# Side-chain changes in a minibinder against a diatom peptidylprolyl isomerase

The binder covered a patch of aromatic and aliphatic side chains, bordered by loops, on a peptidylprolyl isomerase from Bacillariophyta. All structures and outcomes below were computed, not measured in an assay.

Target sequence: MFTRRRTRGIKYQVTAPPTDSDSPSPVRGQKVKTKYTLWLNGFPEDTPSAQKIDSSKGPFGDKPFEFFAGVSQVIKGWDLTILDMKVGEERKLVIPAVLGYGEKGAGGQIPGGSTLYFKVELAEIGPAPSLNADQKKWLEDNPL

Starting binder, 68 residues: MTKEELKEEFKHFFKQNAILNPNTDAREAKEKAREKFSGVSQKEFDEILEEIEDVIDELFKGRRKKNQ

The predicted pose of the binder on its target:
């Protein structure tokens, strides 16, 4: 069942359920692999104004993007979303600028104040993180 | 994979990093690239970075290395 929802200011719709609804979501510091596409101005199924900006699909196939979840390696809207997802799950996301690139934007392709339209699949969760004392302290000091 | 194909993979990776994290600068992205492309010899890695330096510079224009 696909229902439009909100979390932390992000609107989302589950477009594919997780492979196992009882599996864990990522914990902060875990490496994850994601497949994605980013549009501005809306999703292509909703408007001809949709502008594709970036995708995990590379020149030689879909290349999942790897990052450490929940530690600010990606925009805030992604960190908040990915920690709520499970492997195999796909979501459409509408991320407000404050959880994306703010008023500054990103490069020449994403103007300041842009709402971000993502389709994101959590393809893989890596092994549990092995955090040292400094990393654990940082997490305590930097709650999401 | 040919060198030219590998260059296109590198360009794609740098674009992903520039887009998905506006706080990443070119030096940090190159460090991530070393890990991502660990199967590439250091010599070929350095050659590719040099050959696509203009692309990297444009993607990360105006970004400065953040201190730890």
């Amino acid at each position: 069942m696909f229902t439009r929802r909100r979390t932390r200011g992000i609107k989302y719709q589950v477009t594919a359920p997780p492979t196992d609804s009882d599996s864990p979501s990522p914990v902060r510091g875990q490496k994850v692999k994601t497949k994605y596409t980013l549009w501005l101005n809306g999703f292509p199924e909703d408007t001809p104004s949709a502008q594709k900006i970036d995708s995990s699909k590379g020149p030689f196939g879909d290349k999942p993007f790897e990052f450490f979840a929940g530690v600010s390696q990606v925009i805030k809207g992604w960190d908040l979303t990915i920690l709520d997802m499970k492997v195999g799950e796909e979501r459409k996301l509408v991320i407000p600028a404050v959880l994306g690139y703010g008023e500054k934007g990103a490069g020449g392709q994403i103007p300041g104040g842009s709402t971000l339209y993502f389709k994101v699949e959590l393809a893989e969760i890596g092994p549990a993180p092995s955090l040292n004392a400094d990393q654990k302290k940082w997490l305590e000091d930097n709650p999401l | 994979m040919t060198k030219e194909e590998l260059k296109e993979e590198f360009k794609h990776f740098f674009k992903q990093n520039a887009i998905l994290n506006p706080n990443t600068d070119a030096r940090e992205a190159k460090e991530k690239a070393r890990e991502k492309f660990s199967g590439v010899s250091q010599k070929e890695f350095d050659e590719i970075l040099e050959e696509i330096e203009d692309v990297i510079d444009e993607l990360f224009k105006g970004r400065r290395k953040k201190n730890q």

The binder's first helix ran from the target's P59 and F60 toward Y36, F65, W78 and F118. Each variant was made from the best design so far, the baseline, and compared with it.

## P22E + K36H

P22E + K36H was predicted to weaken affinity. Binder P22 had packed against target I75 and Y101, while binder K36 only grazed target E66. The variant could not be placed reliably. A charge may suit that nonpolar contact poorly, but neither change was tested alone.

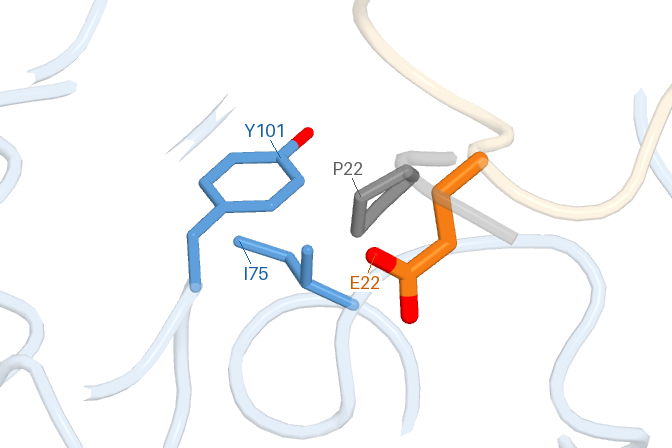
P22E beside target I75 and Y101, with the old side chain gray, the new one orange and target residues blue. Throughout, dashed lines are the polar contacts of just the one model drawn; the discussion ignores those that don't recur across predictions.

## E5D

Predicted affinity was maintained after E5D. The shorter side chain still lay against target F60, although binder E8 lost touch with target P59. The baseline kept E5.

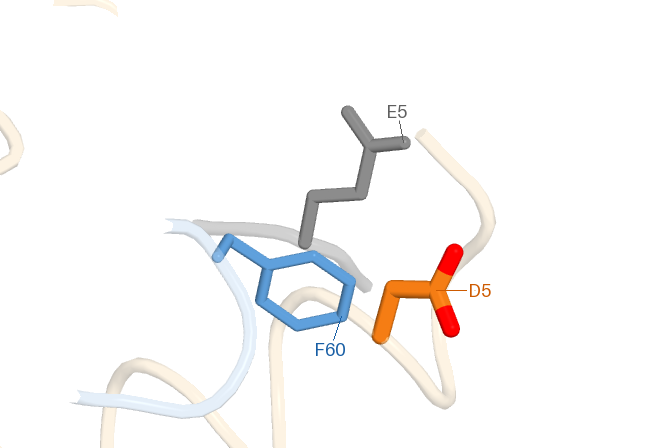
E5D beside target F60.

## L20G

With L20G, binding would probably be compromised. Binder L20 had nestled among target Y36, F65, W78 and F118, with a backbone hydrogen bond to I75. No dependable pose emerged for the variant. Glycine presumably left this aromatic pocket empty and may also have loosened the helix.

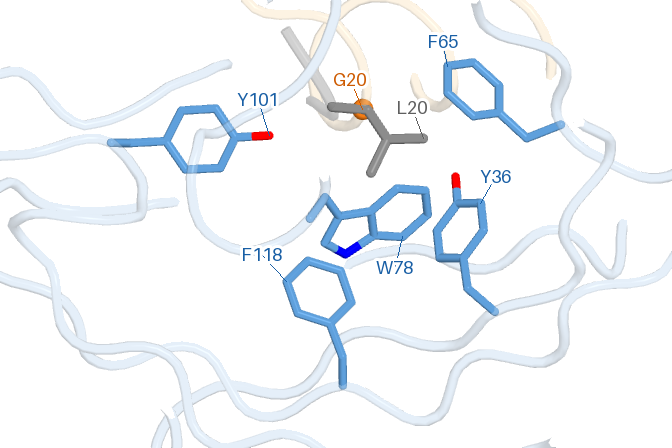
L20G with target Y36, F65, W78, Y101 and F118.

## I19L + P22A

I19L + P22A lowered the computed affinity. Binder I19 had rested on target D54 and I110, its backbone hydrogen-bonded to Y101. The variant's placement was uncertain. Both changes preserved nonpolar character, so isoleucine's branching or proline's rigidity may have mattered.

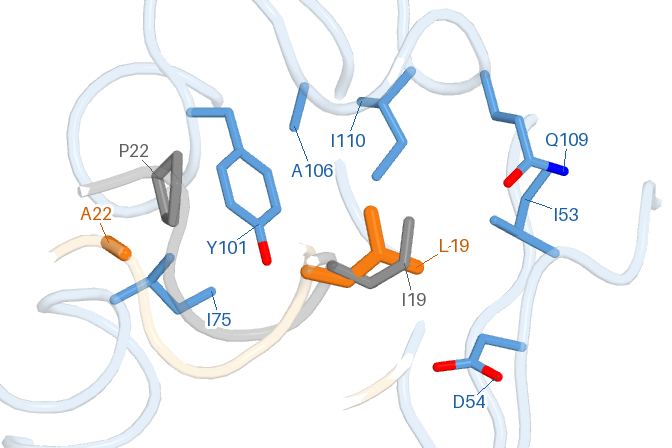
I19L + P22A with target I53, D54, I75, Y101, A106, Q109 and I110.

## E5K + Q16L + N21V

Predicted affinity fell sharply after E5K + Q16L + N21V, and no reliable pose remained. Binder Q16 had hydrogen-bonded to target Y36, and binder N21 to the backbone of target Q73. Leucine and valine side chains cannot form such bonds, and the charge beside target F60 was also reversed, leaving several possible causes.

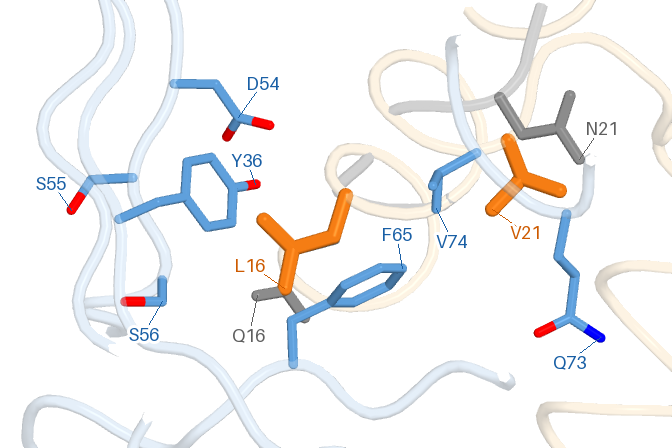
Q16L + N21V with target Y36, D54, S55, S56, F65, Q73 and V74.

## E8W + I19W

E8W + I19W would be expected to impair binding. Binder E8 had touched target P59, and binder I19 had fitted against target D54 and I110. The variant had no well-defined pose, perhaps because a bulky indole crowded one or both sites.

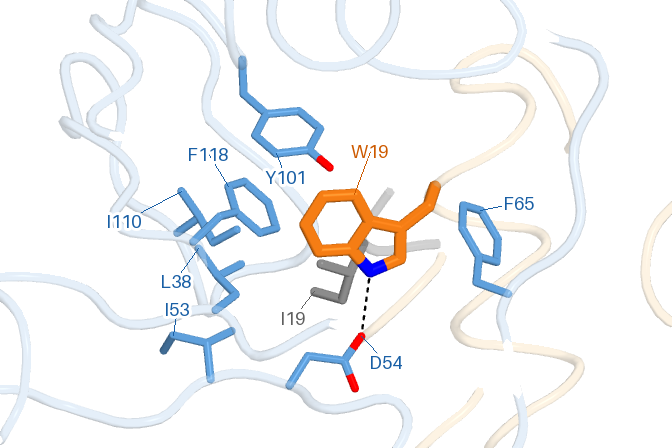
I19W with target L38, I53, D54, F65, Y101, I110 and F118.

## Q16E + L20A

Q16E + L20A greatly weakened predicted affinity and left the pose unresolved. Alanine probably underfilled the pocket that binder L20 had occupied. Glutamate brought a charge near target F65 and D54, where binder Q16 had offered a neutral amide. Their contributions could not be separated.

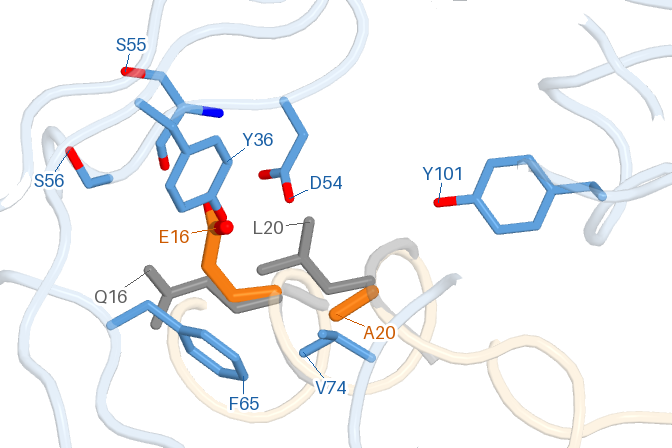
Q16E + L20A laid onto the earlier design's pose, with target Y36, D54, S55, S56, F65, V74 and Y101.

## E5N + K15R + L20F

Computed affinity dropped steeply after E5N + K15R + L20F. Binder E5 had touched target F60, and binder K15 had met target D54 and the I53 backbone. The variant could not be positioned with confidence. A rigid ring may have fitted poorly in place of binder L20, though the other changes could have contributed.

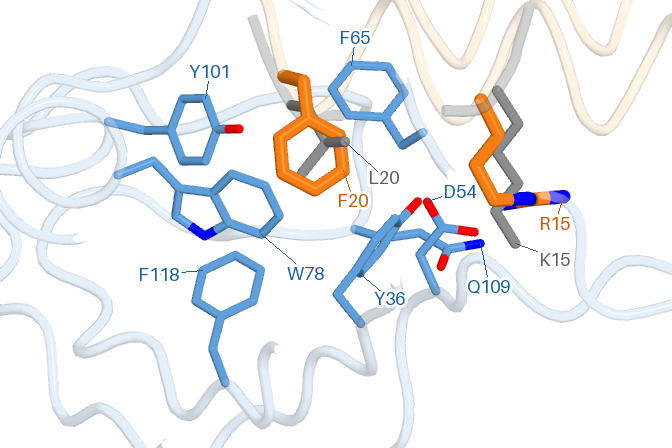
K15R + L20F with target Y36, D54, F65, W78, Y101, Q109 and F118.

## E8L + L20M

With E8L + L20M, binding would probably improve. Binder L8 reached target F60 as well as P59, a nonpolar surface suited to leucine. Binder M20 kept leucine's aromatic partners, perhaps fitting them more flexibly, but lacked the backbone bond to target I75. Binder Q16 gained packing on target Y36, while binder I19 left target I110. The pair entered the baseline together.

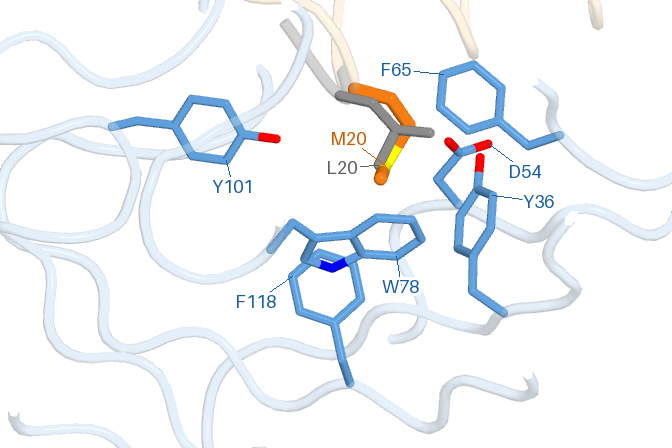
L20M with target Y36, D54, F65, W78, Y101 and F118.

## E9D + N17W

E9D + N17W was predicted to reduce affinity. In the new baseline, binder E9 packed on target P59 and F60, hydrogen-bonded to the F60 backbone and formed a salt bridge with K63. Aspartate kept only the F60 packing. Binder N17 had brushed target F65, but tryptophan found no stable partner. Binder Q16, M20 and P22 also lost packing on target Y36, F118 and I75, respectively, suggesting a wider disturbance.

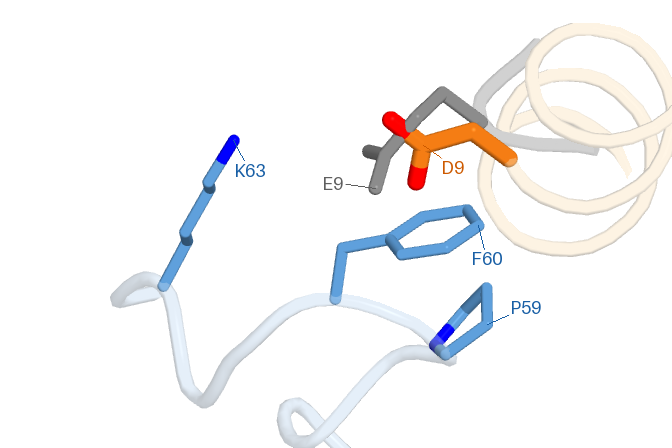
E9D with target P59, F60 and K63.

## K15N + K36E

Predicted affinity rose after K15N + K36E. Binder N15 kept the hydrogen bond to the target's I53 backbone and added bonds to D54 and Q109, as an amide can both donate and accept. Binder E36 took over the salt bridge to target K63 from binder E9. Binder I19 regained target I110, although binder Q16 and P22 lost packing on target Y36 and I75. Both changes were carried forward.

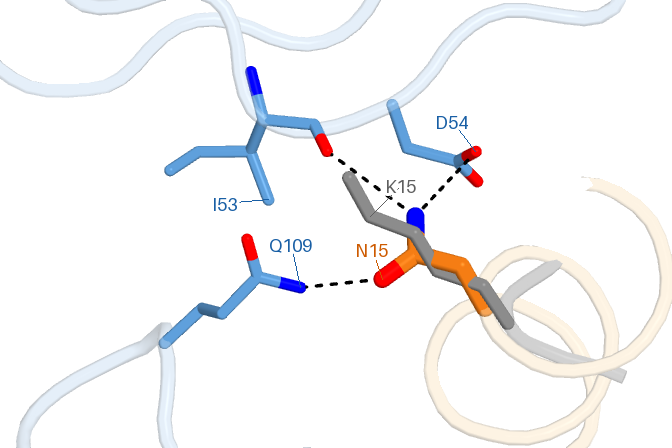
K15N with target I53, D54 and Q109.

## T24L

T24L would be expected to weaken binding. Neither residue at this binder loop position touched the target consistently. Binder N21 gained contacts with target Q73, while binder N15 lost its bond to target I53 and binder I19 its packing on target I110. The effect was presumably indirect, perhaps through loop shape.

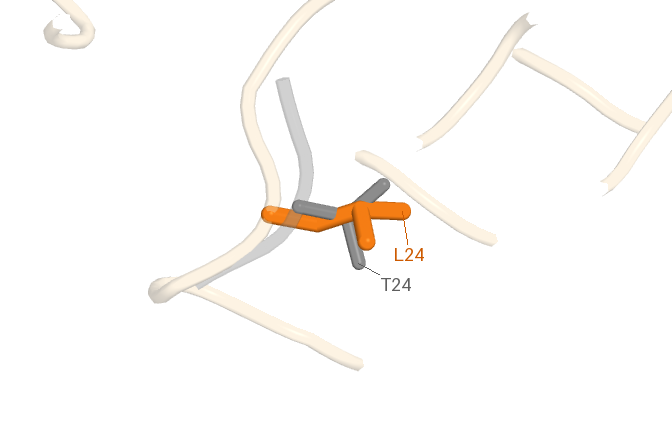
T24L, with no target residue close enough to be drawn.

## N21L

N21L strengthened the predicted affinity. In the baseline, binder N21 only skimmed target F65 and Q73, whereas leucine packed against both. A nonpolar side chain probably covered the F65 ring better than an amide did. This variant became the baseline.

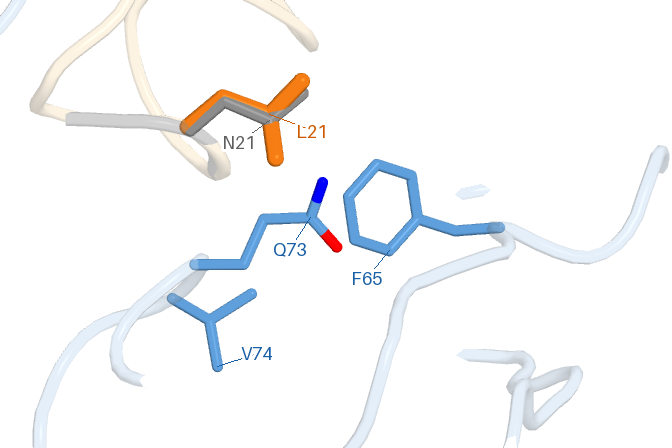
N21L with target F65, Q73 and V74.

## L21F + K43E + L59F

Computed affinity increased again after L21F + K43E + L59F. Binder F21 kept target F65 and Q73 and reached F67 and V74, consistent with room for a broad ring. Binder F59 packed on target Q109, which leucine had hardly reached. Nearby, binder E58 gained a backbone hydrogen bond with target G108, and binder K61 met target G107. Binder position 43 made no lasting contact either way. All three changes were kept, with their separate effects unknown.

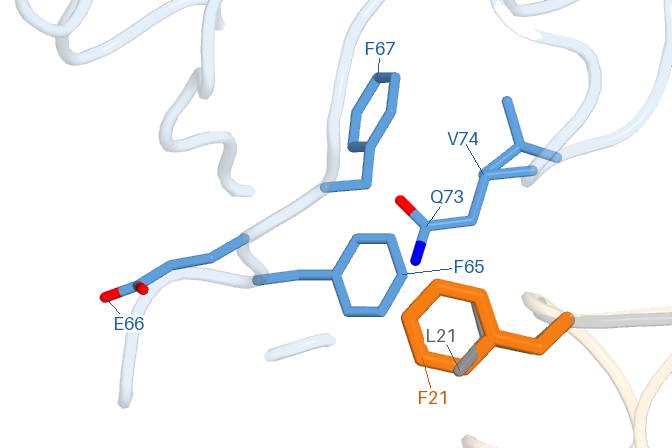
L21F with target F65, E66, F67, Q73 and V74.

## E9D

With E9D alone, binding would probably be unaffected. Aspartate kept the packing on target F60 but lost P59 and the backbone hydrogen bond, which therefore seemed dispensable here. This hinted that N17W caused the earlier decline, although binder E9 had then also held the salt bridge to target K63. The baseline retained E9.

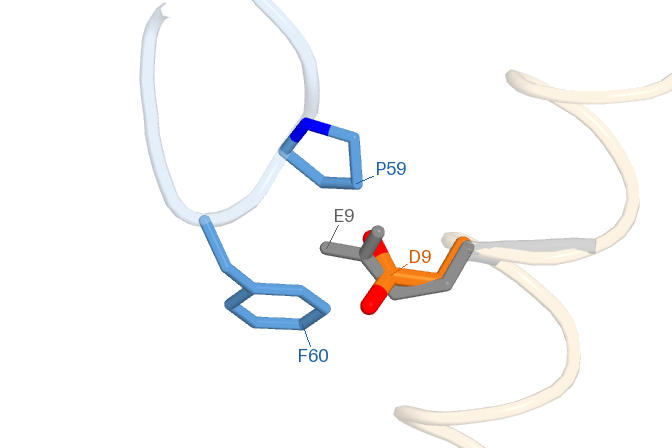
E9D with target P59 and F60.

## E58H

E58H left predicted affinity essentially unchanged. Both binder residues packed on target G108 and bonded to it backbone to backbone, an interaction that needs no particular side chain. The change was not kept.

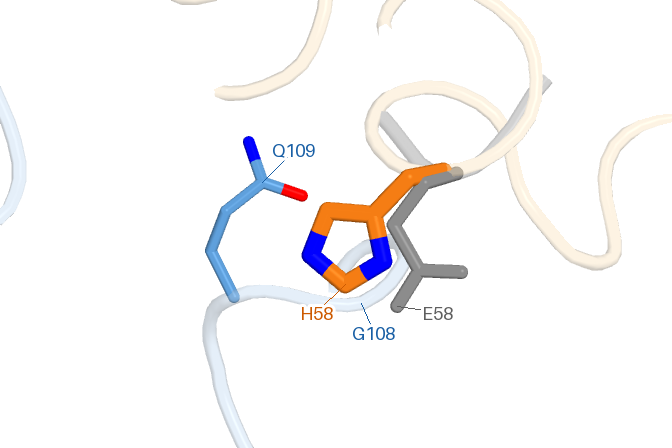
E58H with target G108 and Q109.

## M20F

Predicted affinity fell sharply after M20F. Phenylalanine touched the same target residues as methionine (Y36, F65, W78 and F118), so these contacts did not explain the loss. Binder I19 and P22 lost packing on target Q109 and V74, suggesting that the rigid ring displaced its neighbors. The baseline kept M20.

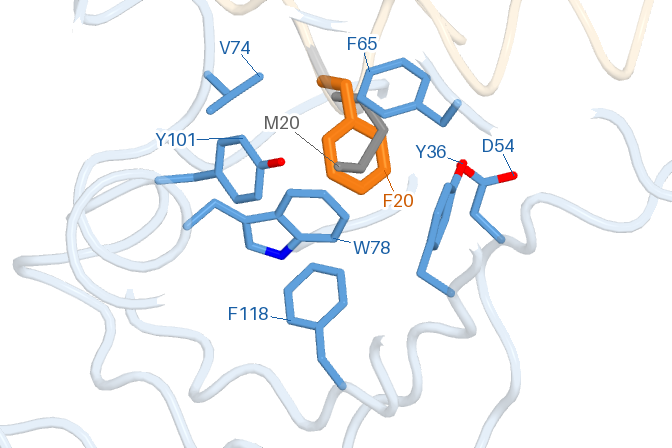
M20F with target Y36, D54, F65, V74, W78, Y101 and F118.

## The final design

The best design came from the L21F + K43E + L59F variant. Relative to the start it carried E8L + K15N + L20M + N21F + K36E + K43E + L59F, with a confidently modelled interface and far stronger predicted binding.

Final sequence: MTKEELKLEFKHFFNQNAIMFPNTDAREAKEKAREEFSGVSQEEFDEILEEIEDVIDEFFKGRRKKNQ

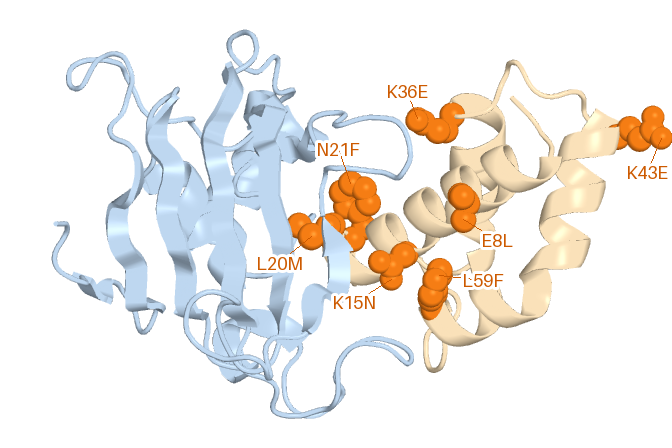
The final complex, with the target pale blue, the binder pale orange and side chains that differ from the start as orange spheres.

## What this target wants from a binder

The predictions favored a medium-sized aliphatic side chain, methionine or leucine, at binder position 20 in the target's Y36, F65, W78 and F118 pocket. Next to it, position 21 favored leucine or, in the best design, phenylalanine over target F65. Binder I19 and P22 packed alongside, and H12 and Q16 hydrogen-bonded to the target's S55 backbone and Y36. I19, P22 and Q16 were replaced only in combinations, all unfavorable, and H12 was never varied.

At the edges, the favored combinations placed leucine at binder position 8 against target P59 and F60, an amide at 15 near target I53 and Q109, an acid at 36 opposite target K63, and phenylalanine at 59 on target Q109. Binder positions 5, 9 and 58 tolerated the single changes tried.

The predictions argued against glycine or phenylalanine at binder position 20 and leucine at 24, and less directly against alanine at 20 and tryptophan at 8, 17 or 19.